# Mutating a nanobody against a Bifidobacteriaceae toxin

The target was a toxin from Bifidobacteriaceae, or possibly one domain of it: MDQYEEPIILPSALKHGVSENDILHAYRESRGPVYVNYDRDPPTIMYVGPGVSGAVWYEIGTARRRGFPQELIVHAMKARKGYLEKEGLK

The starting binder was a nanobody (VHH): QVQLVESGGGLVQAGGSLRLSCVVSGSVSSIEVAGWYRQAPGKQRELVAAIISTGKIYYVDSVKGRFTISKDNAKKTVYLQMNSLKPEDTADYFCNLLISTRYLESVWGQGTQVTVSS

Co-folded model of the target and the binder:
Amino acid sequence: MDQYEEPIILPSALKHGVSENDILHAYRESRGPVYVNYDRDPPTIMYVGPGVSGAVWYEIGTARRRGFPQELIVHAMKARKGYLEKEGLK
Amino acid sequence: QVQLVESGGGLVQAGGSLRLSCVVSGSVSSIEVAGWYRQAPGKQRELVAAIISTGKIYYVDSVKGRFTISKDNAKKTVYLQMNSLKPEDTADYFCNLLISTRYLESVWGQGTQVTVSS
């Protein structure tokens, strides 16, 4: 895989202790968007997806700068119940 | 509140060099991405170069090998060294920061004009 296909995990996404492997798995298997913050430039788009084990679901916040080749992952933590419910998950 | 002031633009002959500076002032909680964009008259603003807090650096293809982005944390300054300038580099150049608290937030400068004459 060249770097254009992989997102960049920012330090802000690591602050809740989710491993990079779980973040990337949740990103690739994500559902959503469950929420979009249009008040920001670039907009922040929230998804939910399972970790490597499949047992834990995470919320993943993403952003894409115009002209930037890779998506930025800015937020990751165990998914909030409300976000899971929007995607029919418990 | 974060403010950005760009400087270093001007008129230069093709083949010449300029160094742009972006001074960051105010309270800054977390800078995730620093970058330079440019906008020529009648065109959309485009990314020129970015430096990620992880250390990764990106350039648009048209400036690779000619432009270098860097930063000086002590001076709170982001630089763009522009060498081998071409007339198509003529644009208003803008500094941009992406700051993270819970979500990314863009902060923009007012821009500095670069004009490259043939």

The site spanned the target's stretch from Ile8 to Lys15, a charged loop around Arg40 and Asp41, a loop from Arg65 to Gln70, and strand residues Thr44, Leu72 and Val74. Numbering runs sequentially along each chain and follows no antibody scheme.

All structures and binding effects were computed, and none has been tested experimentally. Every mutation was made in the binder, on the best design so far, called the parent.

## 1. p.Ala50Lys/p.Tyr103Leu/p.Leu104Phe

Ala50 in CDR2 rested against target Phe68, while Tyr103 and Leu104 in CDR3 met target Arg40 and Val74, respectively. By the model's reckoning, the triple mutant was a weaker binder than the parent, and it was dropped.

It could not be placed reliably, so its contacts were unknown. A long, charged lysine may have suited the aromatic surface poorly, but any of the mutations could have been responsible.

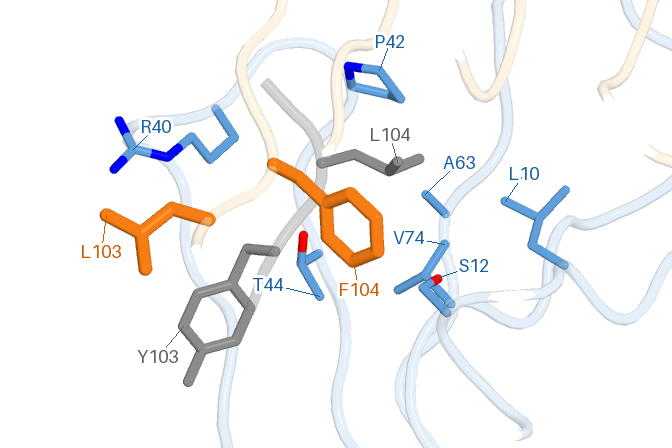
Mutations p.Tyr103Leu/p.Leu104Phe overlaid on the parent's pose, with old side chains gray, new ones orange, and target residues, including Arg40 and Val74, blue. In every panel, a dashed line is a polar contact in that particular model; some don't hold up in repeat predictions, and the text doesn't count them.

## 2. p.Val33Ser

Val33 in CDR1 lay against target Arg65. Versus the parent, p.Val33Ser was predicted to bind far better, and it became the new parent.

Ser33 hydrogen-bonded to Arg65, binder Leu47 gained contact with target Arg65 and Gly67, and binder Tyr103 reached target His75. A small hydroxyl probably suited the arginine's guanidinium group better than valine's methyl groups, which cannot accept a hydrogen bond.

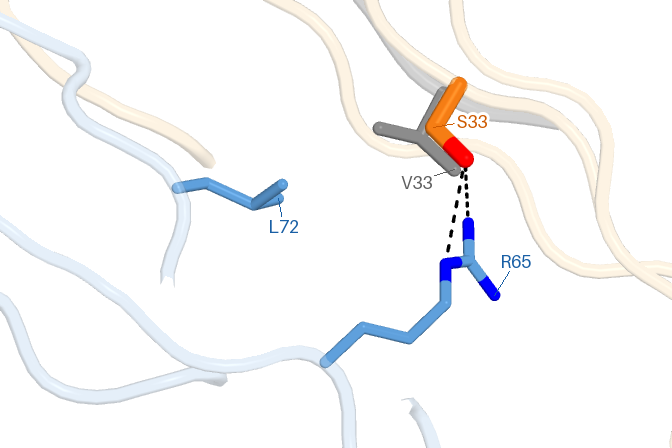
Mutation p.Val33Ser beside target Arg65 and Leu72.

## 3. p.Ser30Thr

Ser30 in CDR1 had no lasting contact with the target. With p.Ser30Thr, the modelled binder appeared to hold the target about as tightly, and the parent was kept.

Thr30 found no partner either, so its extra methyl group presumably had little to act on.

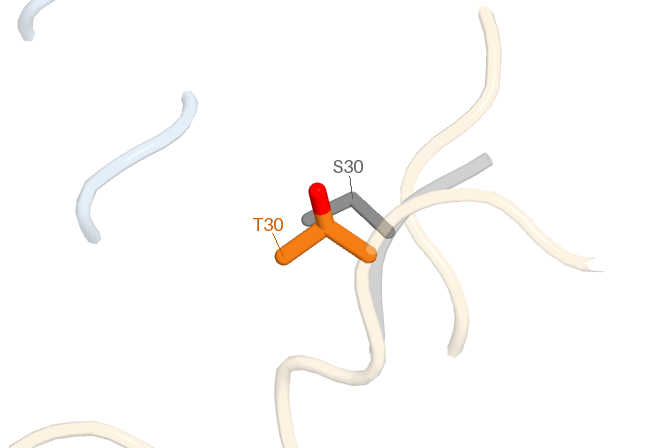
Mutation p.Ser30Thr, with no target residue near enough to draw.

## 4. p.Tyr58Gln/p.Tyr103Glu/p.Leu104Ile

Tyr58 in CDR2 covered target Phe68 and Pro69. Tyr103 now lay on target Thr44, Met46 and His75, and Leu104 on target Leu10 and Val74. Taken as a whole, this mutant was expected to bind much less tightly than the parent, and it was discarded.

Gln58 kept the same partners, Glu103 formed a salt bridge with target Arg40, and Ile104 met target Ser12 and Val74. However, binder Glu32 lost target Leu10 and Ser12, and binder Tyr37 lost its hydrogen bond to target Arg65. These scattered losses may have outweighed the new charge pair.

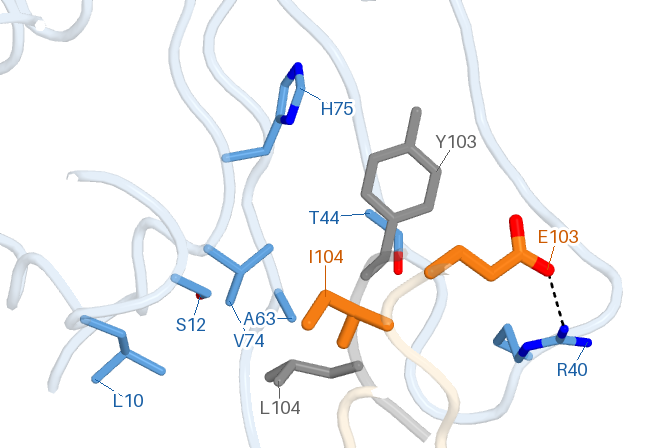
Mutations p.Tyr103Glu/p.Leu104Ile among target Leu10, Arg40, Thr44, Val74 and His75.

## 5. p.Leu104Val/p.Glu105Asp

Leu104 touched target Leu10 and Val74, and its CDR3 neighbor Glu105 formed a salt bridge with target Arg40. Following these mutations, the binder was predicted to bind more tightly, and both were carried forward.

Val104 sat against target Pro42 and Val74, and Asp105 preserved the salt bridge. Binder Thr101 and Trp108 gained hydrogen bonds to target Arg40 and Asp41, respectively. The shorter pair may have let CDR3 settle closer to that loop, though neither mutation was tested alone.

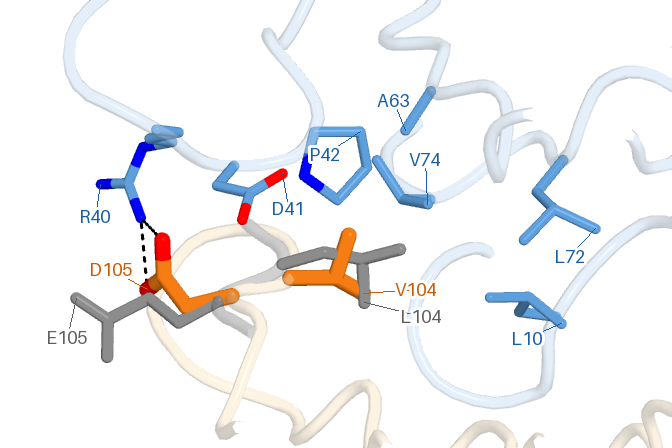
Mutations p.Leu104Val/p.Glu105Asp near target Leu10, Arg40, Pro42 and Val74.

## 6. p.Asp105Gln

Asp105 paired its negative charge with target Arg40. By the model's reckoning, p.Asp105Gln was a weaker binder than the parent, which stayed in place.

Gln105 hydrogen-bonded to the backbone of target Asp41 instead, and binder Tyr103 slipped off target Arg40 and Val74. The cost may have come from the longer side chain and its disturbed neighbor as much as from the missing charge.

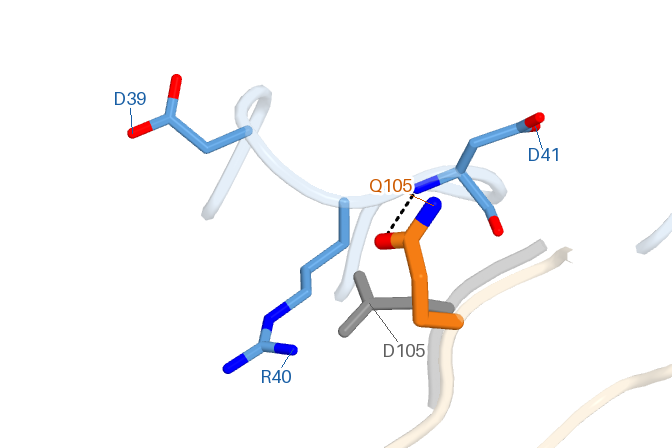
Mutation p.Asp105Gln beside target Asp39, Arg40 and Asp41.

## 7. p.Ala34Met/p.Tyr103Gly

Ala34 in CDR1 only grazed target Arg65, whereas Tyr103 spread across target Arg40, Thr44, Met46, Val74 and His75. Versus the parent, the pair was computed to bind far worse and was not kept.

Met34 made no stable target contact, and Gly103 merely brushed target Ser12 and Val74. Binder Tyr37 lost its bond to the backbone of target Arg66, and binder Ala50 left target Phe68. Either the bulky methionine or the uncompensated loss of the ring could have been to blame.

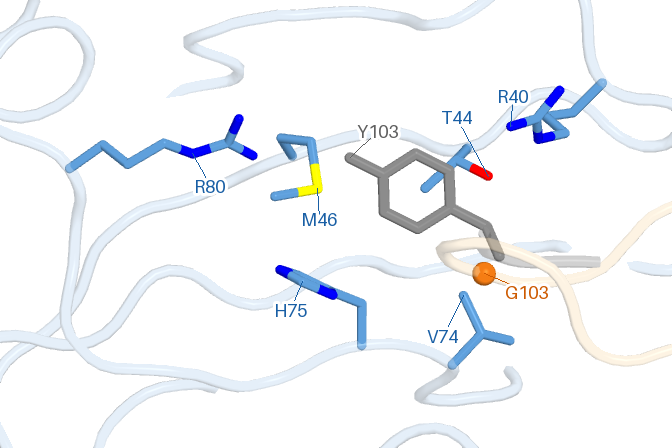
Mutation p.Tyr103Gly facing target Arg40, Thr44, Met46, Val74 and His75.

## 8. p.Arg102Gly

Arg102 in CDR3 sat near another positive charge, target Arg80. With p.Arg102Gly, binding appeared about as tight in the model, so the parent was retained.

The backbone of Gly102 hydrogen-bonded to target Lys15. Any benefit from this bond or from relieved repulsion may have been offset by glycine's flexibility.

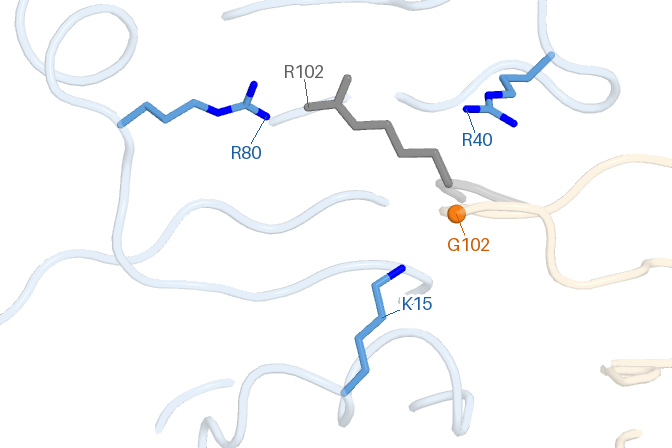
Mutation p.Arg102Gly near target Lys15, Arg40 and Arg80.

## 9. p.Ile52Val

Ile52 in CDR2 nestled against target Ile8 and Phe68. Taken alone, p.Ile52Val was expected to bind about as tightly as the parent, and it was not adopted.

Val52 reached both partners, suggesting that this hydrophobic patch accepted a branched side chain one carbon smaller.

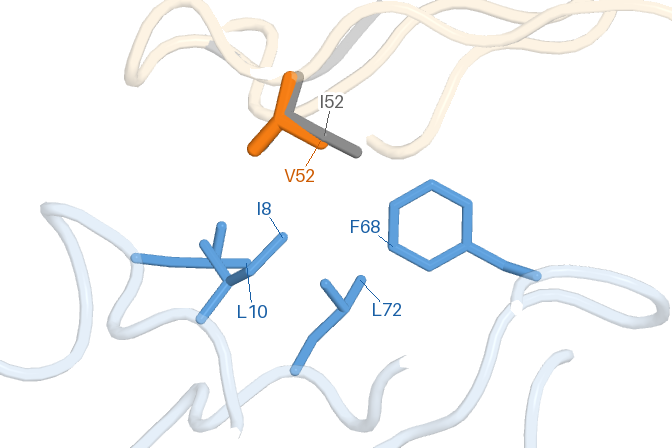
Mutation p.Ile52Val among target Ile8, Leu10, Phe68 and Leu72.

## 10. p.Asn96Tyr

Asn96 in CDR3 hydrogen-bonded to target Arg65. Following p.Asn96Tyr, the binder was predicted to bind less tightly, and the parent stood.

Tyr96 leaned on Arg65 without that bond. Binder Leu98 lost the same arginine, and binder Ala50 lost target Phe68. The ring probably crowded a space better suited to a small polar group.

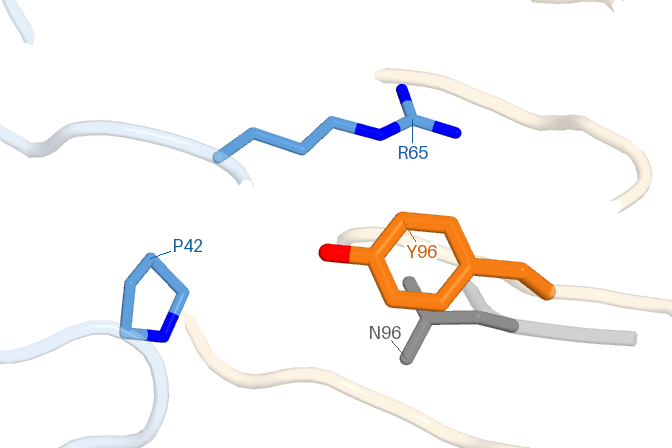
Mutation p.Asn96Tyr beside target Pro42 and Arg65.

## 11. p.Ala34Met/p.Ser53Ala/p.Tyr103Gly

Ala34 skimmed target Arg65, Ser53 in CDR2 skimmed target Leu10 and Pro11, and Tyr103 covered its broad patch around target Met46. By the model's reckoning, this mutant was a weaker binder than the parent, and it was set aside.

Met34 and Gly103 again contributed little contact, but Ala53 settled against Pro11. The drop was milder than for mutant 7, which differed only at position 53, so alanine's nonpolar contact with the proline may have softened it.

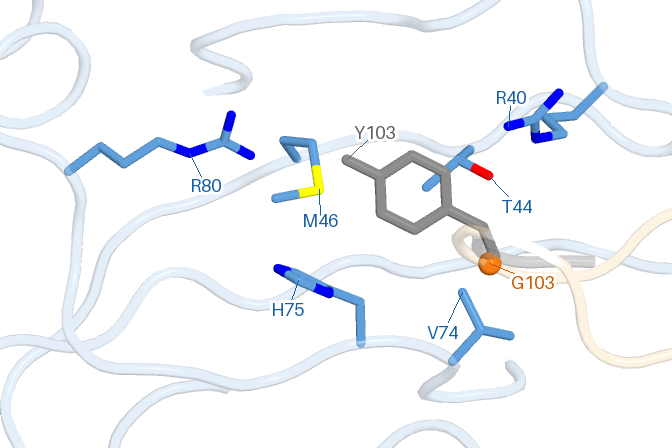
Mutation p.Tyr103Gly with target Arg40, Thr44, Met46, Val74 and His75.

## 12. p.Arg102Gln/p.Asp105Tyr

Arg102 lay near target Arg80, and Asp105 held its salt bridge to target Arg40. Versus the parent, the double mutant was predicted to bind far worse and was abandoned.

Gln102 had no persistent partner, and Tyr105 lay against Arg40 with no charge to pair. Binder Thr101 lost its bond to Arg40, and binder Tyr103 left target Val74 and His75. Since position 102 had tolerated glycine, the bulky Tyr105 was the likelier cause.

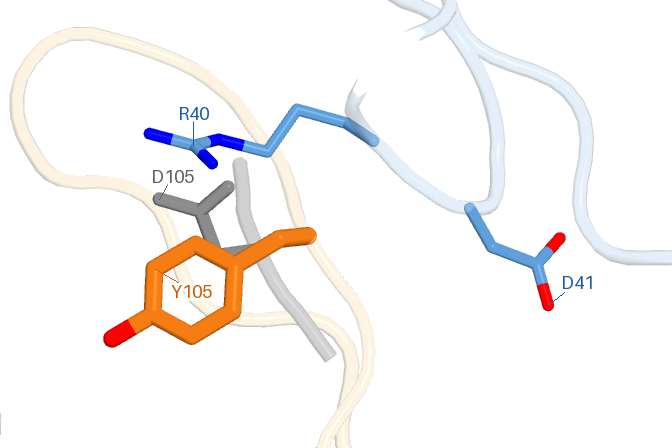
Mutation p.Asp105Tyr beside target Arg40 and Asp41.

## 13. p.Tyr58His/p.Ser100Asp/p.Tyr103Gly

Tyr58 covered target Phe68 and Pro69, Ser100 in CDR3 scarcely reached target Ser12, and Tyr103 spanned target Arg40, Thr44, Met46, Val74 and His75. With these mutations, the modelled binder appeared to grip the target more tightly, and it became the parent.

His58 kept both partners, while Asp100 pressed against Ser12 and formed a salt bridge with target Lys15. Gly103 gave up nearly all of the ring's contacts, but binder Glu32 gained packing against target Pro11 and Ser12. The new charge pair plausibly helped, although no mutant isolated it. Tyr103 was evidently dispensable here, which cast more suspicion on Met34 in mutants 7 and 11.

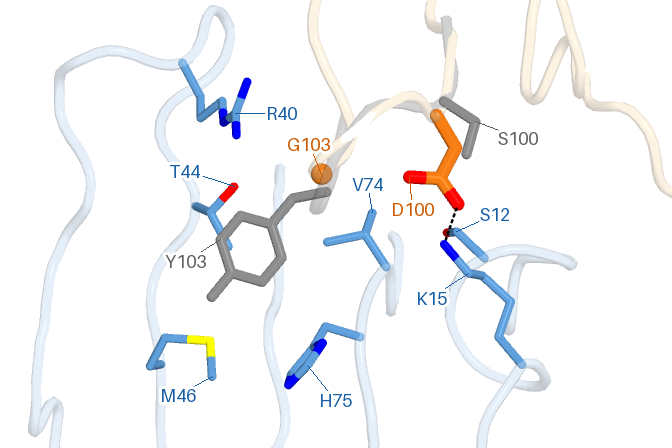
Mutations p.Ser100Asp/p.Tyr103Gly near target Ser12, Lys15, Arg40 and Met46.

## 14. p.Lys56Asn/p.Asp105Asn

Lys56 in CDR2 touched target Ile8 and hydrogen-bonded to target Gln70. Asp105 engaged target Arg40 by packing and charge, and bonded to the backbone of target Asp41. Taken together, the mutations were expected to leave binding about as tight as the parent's, and neither was kept.

Asn56 retained Ile8 but lost Gln70, while binder Thr54 also reached Ile8. Asn105 kept everything except the salt bridge, suggesting that a short polar shape mattered more than charge in this parent.

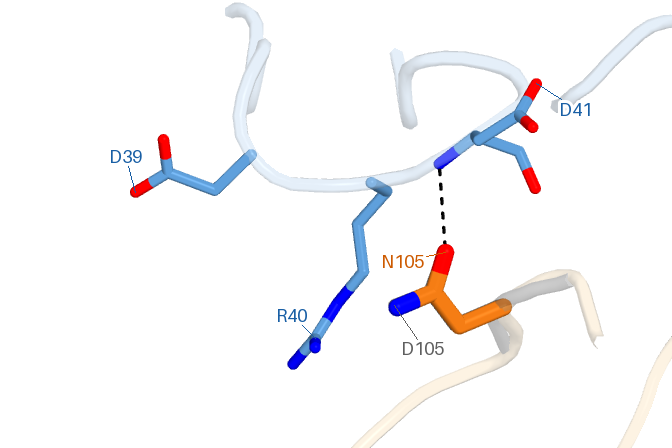
Mutation p.Asp105Asn beside target Asp39, Arg40 and Asp41.

## 15. p.Lys56Tyr/p.Arg102Trp/p.Ser106Val

Lys56 contacted target Ile8 and Gln70, and the backbone of Arg102 bonded to target Arg40. Ser106 in CDR3 hydrogen-bonded to the backbone of target Asp41, partly through its own backbone. Following these mutations, the binder was predicted to bind much less tightly, and the parent remained.

Tyr56 added target Phe68, and Trp102 reached target Met46 and His75. Val106 still touched Asp41 but lost the hydrogen bonds, as did binder Trp108. The added aromatic contact apparently could not replace this polar anchoring, though the three effects were not separated.

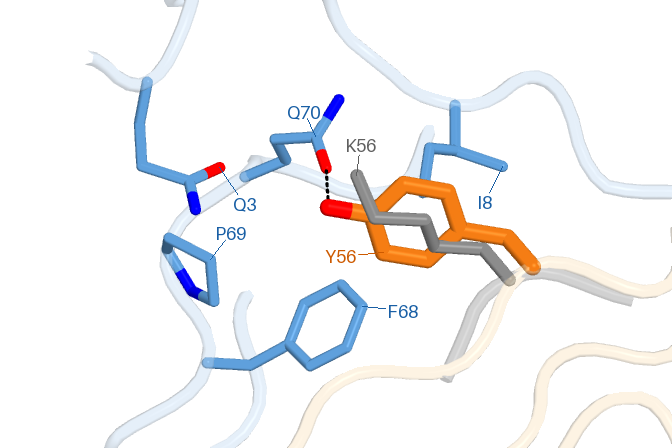
Mutation p.Lys56Tyr near target Ile8, Phe68, Pro69 and Gln70.

## 16. p.Gly35Asp/p.Leu98Ile

Gly35 in CDR1 lay just within reach of target Arg65, and Leu98 in CDR3 rested against it. By the model's reckoning, this mutant was a far weaker binder than the parent, and it was discarded.

Asp35 formed a salt bridge with Arg65, and Ile98 kept its contact. However, binder Tyr37 lost its hydrogen bonds to target Arg65 and Arg66. Adding a side chain where glycine had left room may have disrupted that network, although Ile98 could have contributed.

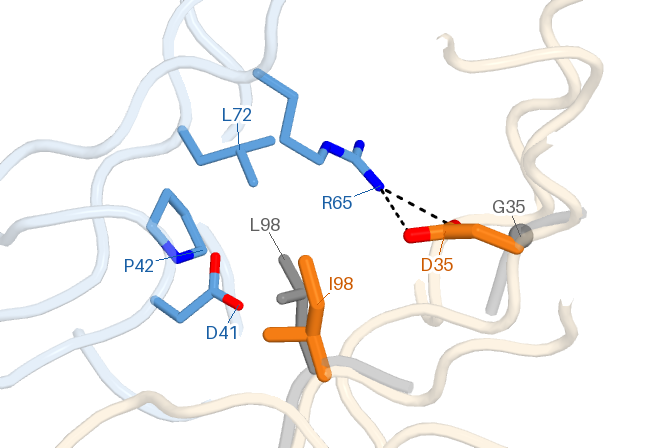
Mutations p.Gly35Asp/p.Leu98Ile around target Asp41, Pro42, Arg65 and Leu72.

## The final design and what the target wants

The best design was mutant 13, which had accumulated p.Val33Ser/p.Tyr58His/p.Ser100Asp/p.Tyr103Gly/p.Leu104Val/p.Glu105Asp. It was predicted to bind far better than the starting nanobody, through a confidently modelled interface.

Its sequence was: QVQLVESGGGLVQAGGSLRLSCVVSGSVSSIESAGWYRQAPGKQRELVAAIISTGKIHYVDSVKGRFTISKDNAKKTVYLQMNSLKPEDTADYFCNLLIDTRGVDSVWGQGTQVTVSS

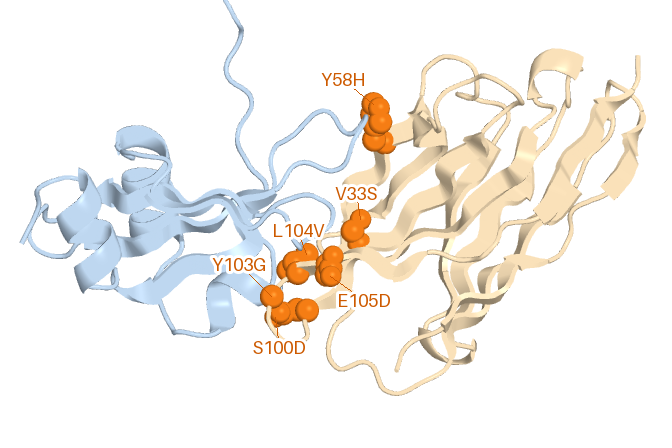
The final complex, with the target pale blue, the binder pale orange, and side chains that differ from the start as orange spheres.

The predictions favored surrounding target Arg65 with hydrogen-bonding partners at binder Ser33, Tyr37 and Asn96, with Leu98 alongside. Serine at 33 gave the clearest gain from a single mutation. The target patch of Ile8, Phe68 and Pro69 suited binder Leu47, Ala50, isoleucine or valine at 52, and a ring at 58.

At target Arg40 and Asp41, the predictions favored a short polar residue at binder position 105, with Ser106 and Trp108 supplying hydrogen bonds. Binder Val104 covered target Val74, while binder Glu32 and Asp100 engaged target Ser12 and Lys15, respectively.

The models argued against larger side chains at binder positions 96 and 105 and, less certainly, at 34, 35 and 50. They also disfavored mutants that gained a salt bridge or aromatic contact at the expense of the hydrogen bonds to target Arg65 or Asp41.